# Designing a nanobody against muconolactone Delta-isomerase

The target is an archaeal muconolactone Delta-isomerase, possibly a single domain of it: MKFLILWSFKKIALTPDLVRAVLDMRAYAKRLKDDGKLEVHYHIVGRHGGAWILNVESNEELENLIAGMPVYNYAEYEIYPLTEMR

The starting nanobody, numbered sequentially along its chain, is: QVQLQESGGGLVQAGGSLRLSCAASGSISGFDFLGWYRQAPGKQRELVAVILEGEALYADSVKGRFTISRDNAKNTVYLQMDSLRPEDTAVYYCNAEHVSEESADYWGQGTQVTVSS

Predicted complex (target, then binder):
């Protein structure tokens, strides 16, 4: 099952905790890529955020991977289920 | 291994400007974090401005007055400080981080900024 995740930061003060969470996203993304769960990821031009395509086996797995993002508490999320075009 | 050296601090009157420089002994193009912290006497070190994922972010206390930039050809990070206030008085530290399996956190020795009223 494939999902497009668009995420962007809330209006939030610059703090060391936010910076660490952003830096930790790279290791998280690498782990998910190595596990075959993150297919692609991009920075969204003109926004503080990203576009991720997740490949998961269930909605529960999807929720766990999103909630596991280091920036989870600092960001807003849009989730779009994907299927092949016919 | 990278060494960072700050310069450009000094004494300035309120409303004045300073430009801080952070010269690196090696390439900064591969760093994931480039930033400025400051520490006033008796206070904790606080984050002032960063370049993170290619974007500049600022503490609310300096937004609109300070500008962070980088020059990869000179391996230098800058902090342009305008409309300085006495509460900006602190030692300013440059910080850089390369996120890898053996990532290291690099700090300069600091440069004193003193803003008089």
């Amino acid at each position: 099952m494939k999902f497009l995740i668009l995420w962007s930061f809330k209006k939030i003060a610059l703090t060391p905790d936010l910076v660490r969470a952003v830096l930790d996203m790279r290791a998280y993304a690498k782990r998910l890529k190595d596990d075959g769960k993150l297919e692609v990821h991009y920075h969204i031009v003109g926004r503080h955020g990203g576009a991720w395509i997740l490949n998961v086996e269930s909605n529960e797995e999807l929720e766990n991977l999103i909630a596991g993002m280091p920036v989870y508490n600092y960001a807003e999320y849009e989730i779009y289920p994907l299927t092949e075009m016919r | 291994q990278v060494q960072l050296q700050e310069s450009g601090g000094g004494l300035v009157q309120a409303g004045g400007s300073l430009r801080l420089s952070c010269a690196a002994s090696g390439s900064i193009s591969g760093f994931d974090f480039l930033g400025w912290y400051r520490q006033a006497p008796g206070k904790q070190r606080e984050l002032v401005a960063v370049i993170l994922e290619g974007e500049a972010l600022y503490a609310d206390s300096v937004k609109g007055r300070f500008t962070i930039s980088r020059d990869n050809a000179k391996n230098t990070v800058y902090l342009q400080m305008d409309s300085l206030r006495p509460e900006d008085t602190a030692v300013y530290y440059c910080n850089a981080e390369h996120v890898s399996e053996e990532s290291a956190d690099y700090w300069g020795q600091g440069t004193q900024v003193t803003v008089s009223s």

All structures and effects on binding here are a model's predictions, not measurements.

## 1. E55L

E55L scores level with the starting design, which remains the reference, the best design so far. The swap trades an acid in CDR2 for a hydrophobic side chain. Neither version has a reliable placement on the target, so there are no contacts to compare.

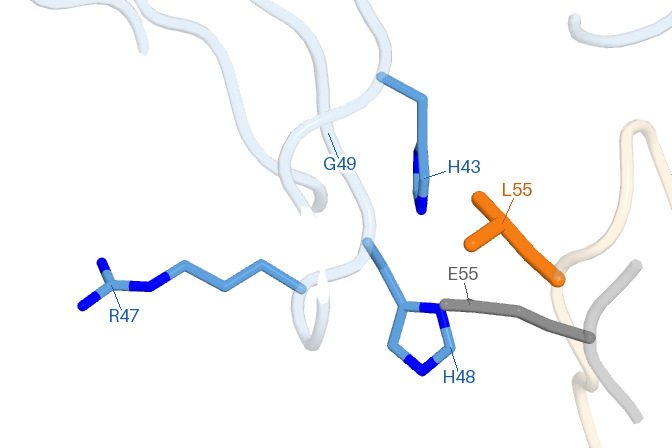
E55L near target His43, Arg47, His48 and Gly49, with the old side chain gray, the new one orange and target residues blue. Throughout, dashed lines are the polar contacts of just the one model drawn; the text follows the consensus of the predictions, so the two can differ.

## 2. F33G+L52I+A56P

Predicted affinity is essentially unchanged by F33G+L52I+A56P, and the swaps are dropped. They remove a ring from CDR1 and put a beta-branched residue and a rigid proline into CDR2. How the nanobody would dock is still unresolved.

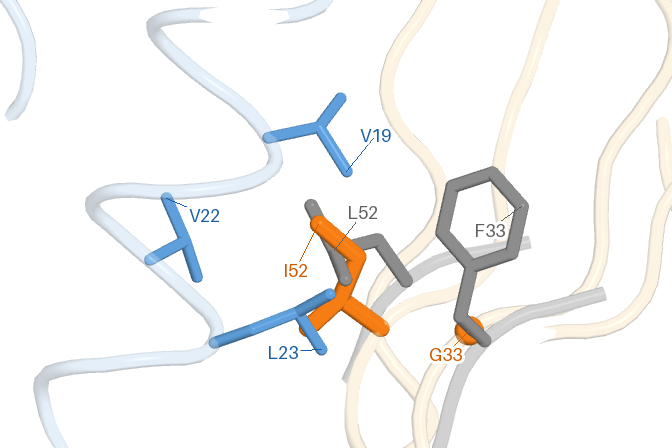
L52I and F33G near target Val19, Val22 and Leu23.

## 3. F33S+L52I+L57F

F33S+L52I+L57F scores above the start and becomes the reference. A defined binding mode now appears. In CDR1, Ser33 rests against target Leu23. In CDR2, Ile52 lies on the target's helical residues Val19, Val22 and Leu23, while Phe57 meets target Phe9, Leu14 and His48.

Both target patches are largely hydrophobic, so covering them with an aliphatic chain and an aromatic ring plausibly anchors the loop. No single swap can take the credit, and Ile52 brings no gain alongside its partners in design 2.

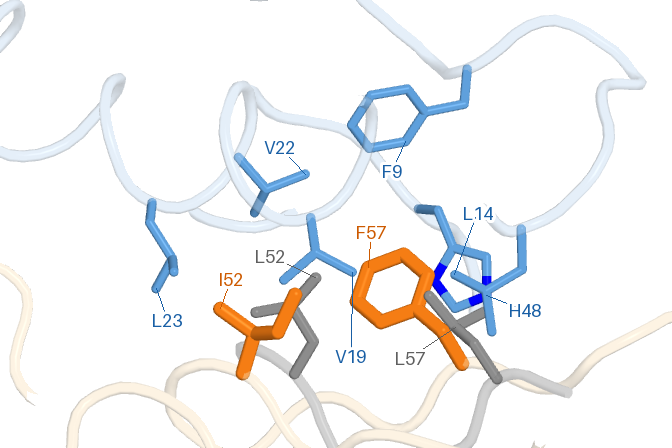
L52I and L57F with target Phe9, Leu14, Val19, Val22, Leu23 and His48.

## 4. E53A+Y58D+V99W

Predicted affinity decreases sharply with E53A+Y58D+V99W, so the reference stands. In the reference, CDR2's Glu53 forms a salt bridge with target Arg26, Tyr58 grazes target Leu14, and CDR3's Val99 sits against target Leu23. The variant has no dependable pose. Alanine cannot make the bridge, aspartate brings charge near a leucine, and tryptophan may be too large for valine's place. Any of these could contribute.

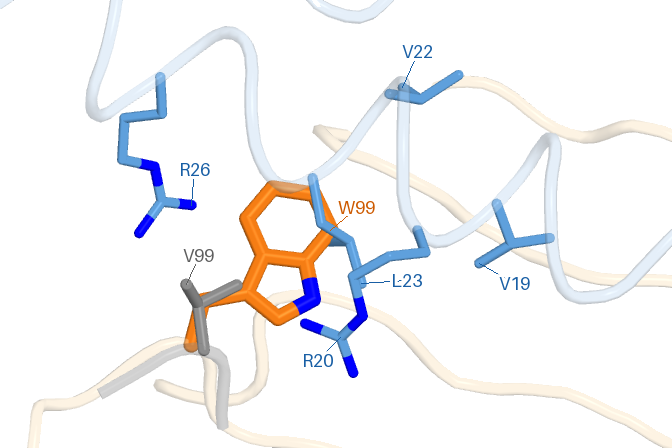
V99W laid onto the earlier design's pose, with target Val19, Arg20, Val22, Leu23 and Arg26.

## 5. D32Y+E55Q+F57L

D32Y+E55Q+F57L is computed to be strongly unfavorable and is discarded. The reference pairs CDR1's Asp32 with target Arg26, and its Glu55 lies against target His43 and His48, hydrogen bonding to the latter. The swaps neutralize both acids and take away the Phe57 ring, and the docking becomes uncertain. Lost polar pairing and poorer hydrophobic coverage are both plausible causes.

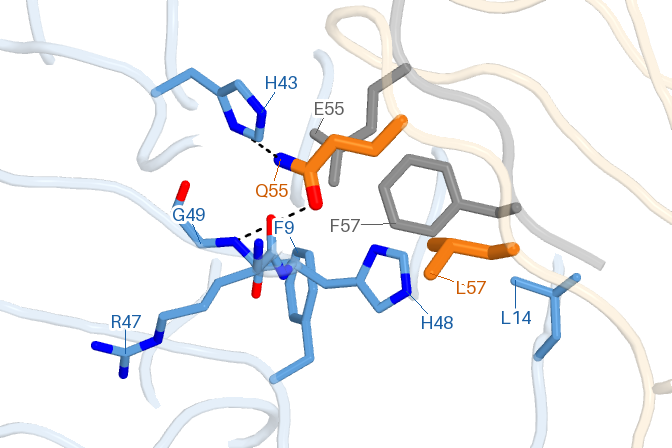
E55Q and F57L with target Phe9, Leu14, His43, Arg47, His48 and Gly49.

## 6. E53N+E55K+A56M

E53N+E55K+A56M scores far below the reference and is set aside. No trustworthy pose remains. Asparagine at binder position 53 cannot form the salt bridge to target Arg26, and lysine at 55 reverses the charge beside the two target histidines. Methionine adds bulk where Ala56 only brushes target His48. Making CDR2 more positive may suit this basic surface poorly, although the swaps are not separated.

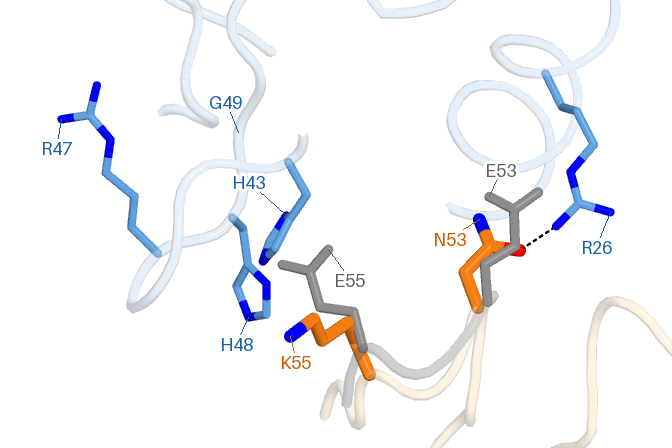
E55K and E53N with target Arg26, His43, Arg47, His48 and Gly49.

## 7. S33D+E55N+F57L

With S33D+E55N+F57L, predicted affinity decreases steeply, and the reference is kept. The model again cannot settle on a placement. Aspartate puts a charge where Ser33 touches hydrophobic target Leu23, and asparagine may be too short to reproduce Glu55's hydrogen bond to target His48. As in design 5, Glu55 and Phe57 are lost together, which suggests that at least one of them matters.

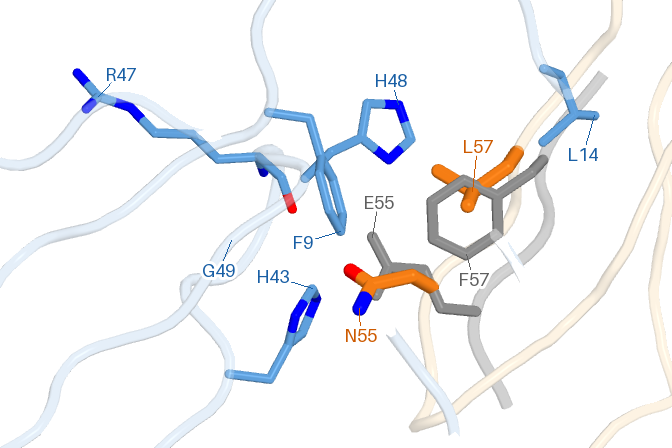
E55N and F57L with target Phe9, Leu14, His43, Arg47, His48 and Gly49.

## 8. E53Y

E53Y alone is computed to be favorable and gives the new reference. The binder gives up Glu53's salt bridge to target Arg26. In exchange, Tyr53 lies against target Leu23 and Arg26 and hydrogen bonds to the backbone of Leu23.

An exposed salt bridge is often worth little because water competes for both charges. Tyrosine can cover the leucine and the arginine's long side chain while still offering a polar group, which probably explains the gain.

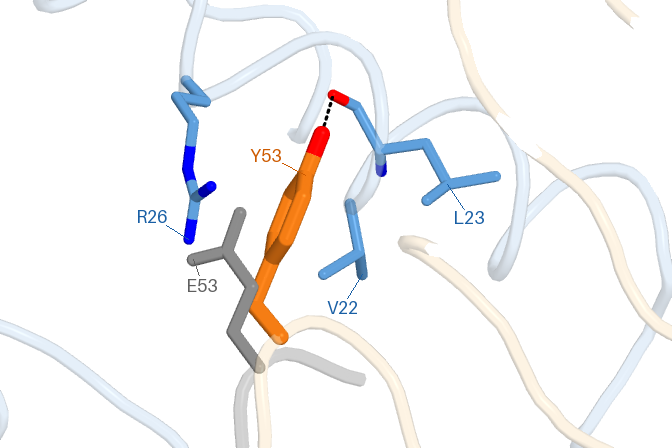
E53Y with target Val22, Leu23 and Arg26.

## 9. A56N+E102G+S103R

Predicted affinity increases with A56N+E102G+S103R, and all three swaps are carried forward. In CDR3, Ser103 has no lasting contact, whereas Arg103 forms a salt bridge with target Asp24, though it also approaches the like charge of target Arg20. Binder position 102 stays off the target, and Asn56 keeps the backbone hydrogen bond that alanine makes to target His48.

Elsewhere, binder Glu55 gains contact with target His43, and Glu97 exchanges its salt bridge to target Arg20 for contact with Leu23. The Arg103 bridge is an attractive explanation, but it is not tested alone.

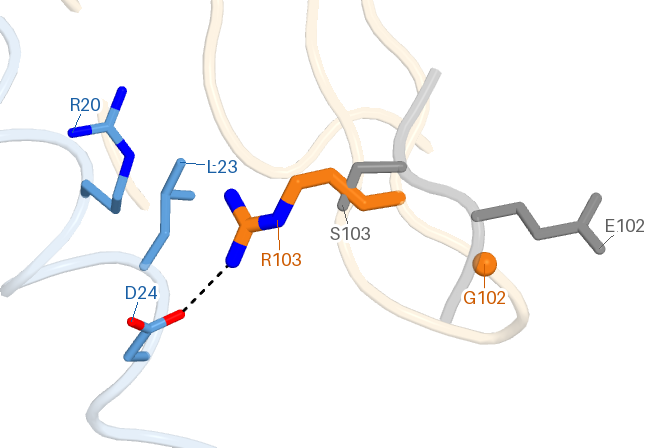
S103R and E102G with target Arg20, Leu23 and Asp24.

## 10. D32E+H98T+D105E

D32E+H98T+D105E scores about even with the reference and is not adopted. Binder position 32 now only skims target Leu23, with either acid. CDR3 positions 98 and 105 make no persistent contact before or after, so these swaps have little interface to alter.

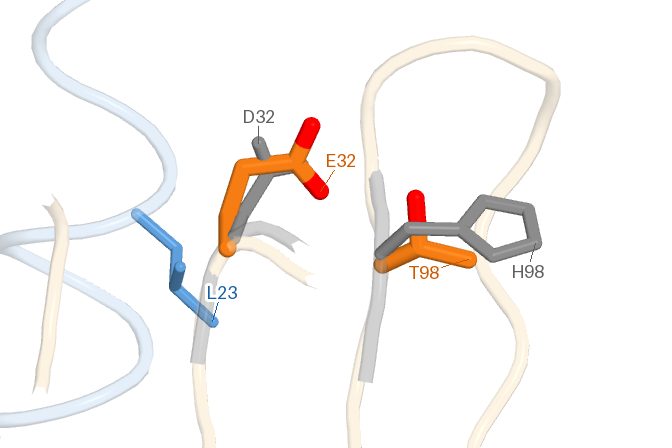
D32E and H98T with target Leu23.

## 11. D32E+E101R+D105E

The computed effect of D32E+E101R+D105E is neutral, leaving the reference in place. Binder positions 32 and 105 behave as in design 10. Even the charge reversal at CDR3 position 101 is tolerated, presumably because neither side chain engages the target steadily.

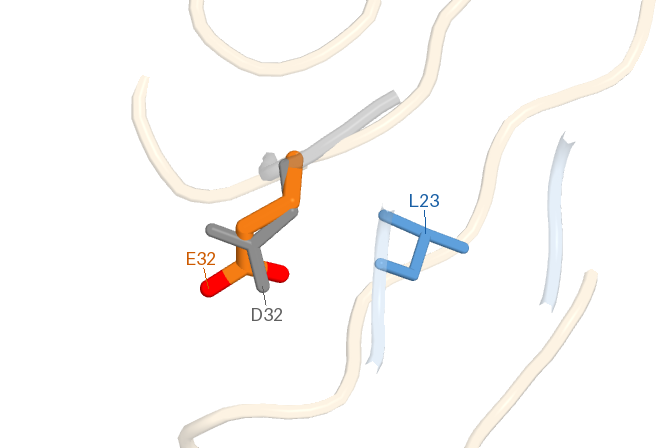
D32E with target Leu23.

## 12. F57T

F57T scores far below the reference and is rejected. Binder Phe57 spans target Phe9, Leu14 and His48, while threonine reaches only Leu14. Binder Glu97 regains its salt bridge to target Arg20, evidently without making up the loss.

This single swap isolates position 57. A large ring seems necessary to fill the patch, which also fits the poor results of designs 5 and 7, both with leucine here.

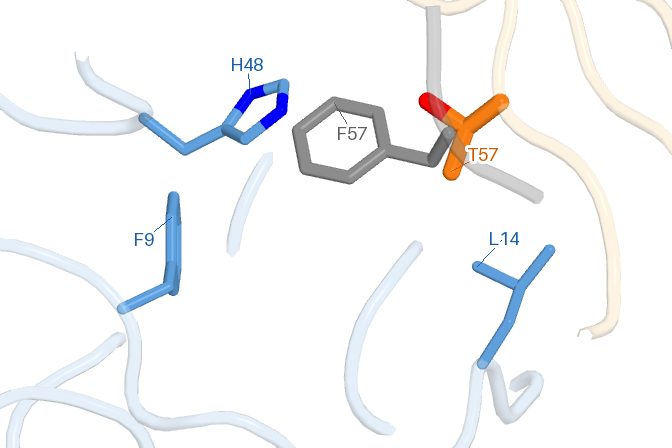
F57T with target Phe9, Leu14 and His48.

## 13. S33R+Y53N+Y58K

S33R+Y53N+Y58K is computed to be highly unfavorable, and none of it is kept. Binder Arg33 still touches target Leu23 but brings positive charge close to target Arg20. Asn53 hydrogen bonds to target Arg26, giving up tyrosine's backbone bond and its coverage of Val22, Leu23 and Arg26. Lys58, like the tyrosine before it, hardly reaches target Leu14.

Binder Asp32, Leu47 and Phe57 gain contacts with target Arg26, Pro16 and Val22, respectively, while Glu97 leaves Leu23. Repulsion and lost packing probably outweigh these additions.

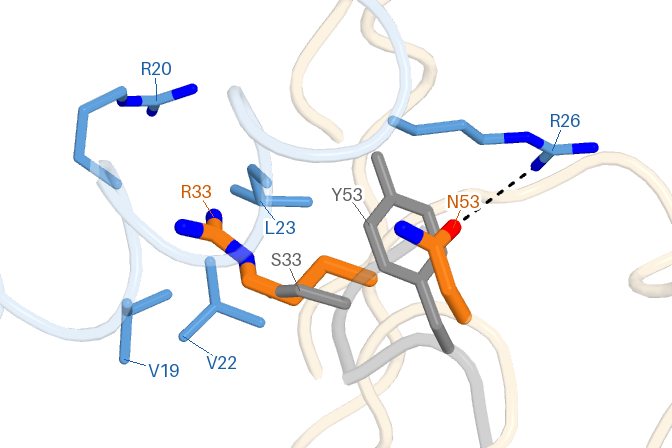
Y53N and S33R with target Val19, Arg20, Val22, Leu23 and Arg26.

## 14. Y53G

Predicted affinity decreases with Y53G, so tyrosine stays. Glycine keeps only a glancing contact with target Arg26, losing the packing on Val22 and Leu23 and the backbone hydrogen bond. Binder Glu97 also slips off target Leu23. Together with design 8, this suggests that the tyrosine side chain itself helps hold the target helix.

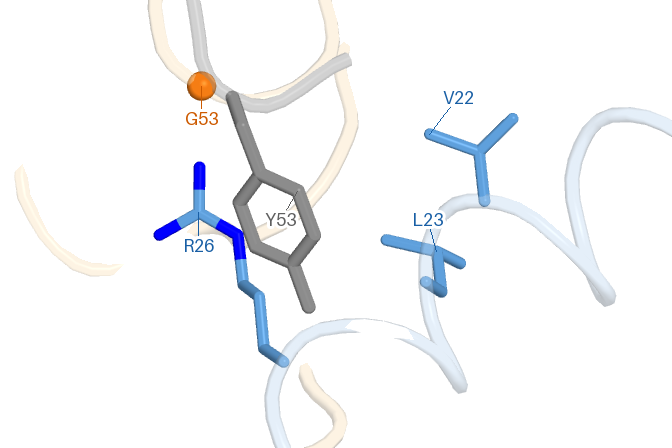
Y53G with target Val22, Leu23 and Arg26.

## 15. I52T+Y53I+E97F

I52T+Y53I+E97F scores far lower than the reference and goes no further. It has no credible pose. Threonine puts a hydroxyl where binder Ile52 covers target Val19, Val22 and Leu23. Isoleucine at 53 lacks tyrosine's ring and hydroxyl, and phenylalanine adds bulk where CDR3's Glu97 meets target Leu23. All three alter the fit around the same leucine, so their effects cannot be untangled.

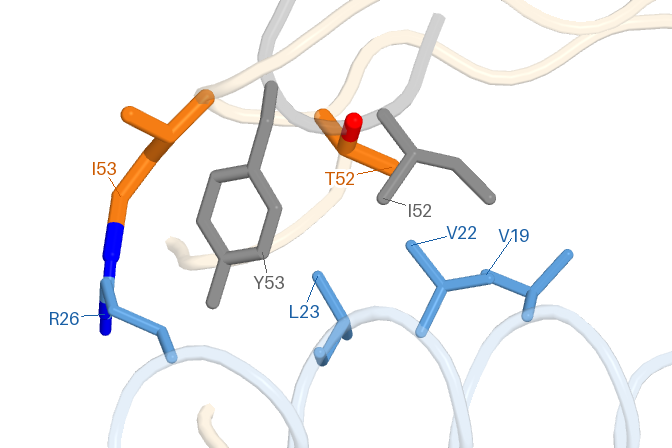
Y53I and I52T with target Val19, Val22, Leu23 and Arg26.

## 16. F31M

F31M leaves predicted affinity about where it is, and the reference is retained. Neither side chain at this CDR1 position has a stable target contact, consistent with the lack of effect.

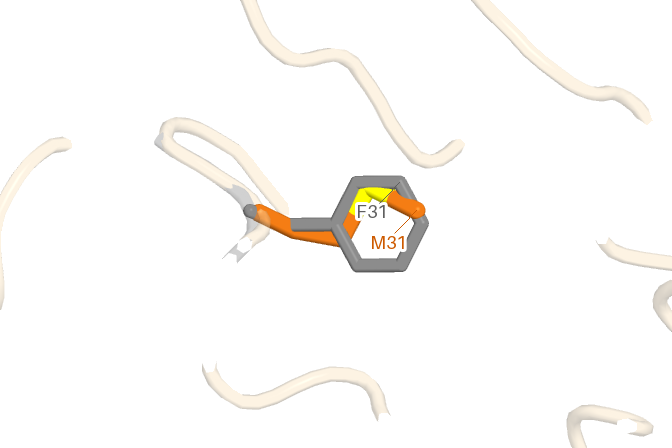
F31M, with no target residue close enough to be drawn.

## What the target wants from a binder

The best design overall is design 9, carrying F33S+L52I+E53Y+A56N+L57F+E102G+S103R. It scores far above the start, with a moderately confident predicted interface.

Its sequence is: QVQLQESGGGLVQAGGSLRLSCAASGSISGFDSLGWYRQAPGKQRELVAVIIYGENFYADSVKGRFTISRDNAKNTVYLQMDSLRPEDTAVYYCNAEHVSEGRADYWGQGTQVTVSS

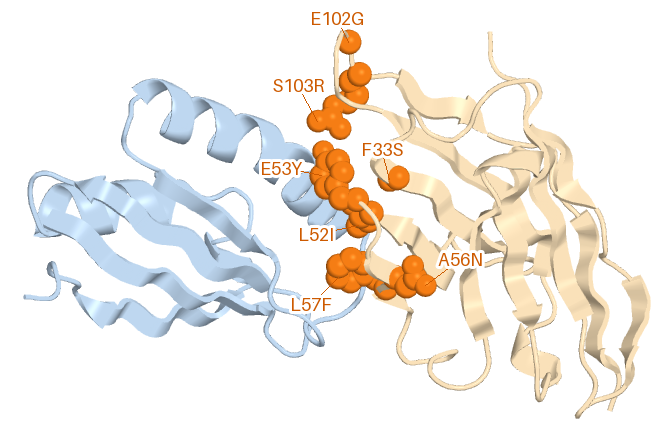
The final complex, with the target pale blue, the binder pale orange and side chains that differ from the start as orange spheres.

The predictions favor an interface centered on CDR2. The clearest preferences, each backed by single swaps, are a large aromatic ring at binder position 57 for target Phe9, Leu14 and His48, and tyrosine at 53 for target Val22, Leu23 and Arg26.

Combined swaps give weaker support to hydrophobic Ile52 against the target helix, small uncharged Ser33 beside target Leu23, Glu55 at the target histidines, and Arg103 opposite target Asp24. Binder Asn56 bonds through its backbone, so its side chain may matter less. The binder's Leu47 and Val50 add coverage of target Leu14, and its Glu97 and Val99 flank target Leu23.

The predictions argue against shrinking binder residues 53 or 57 and, more tentatively, against charge at 33, polarity at 52, replacing Glu55, or bulky rings at 97 and 99. Binder positions 31, 98, 101 and 105 tolerate the swaps tried but offer no computed gain.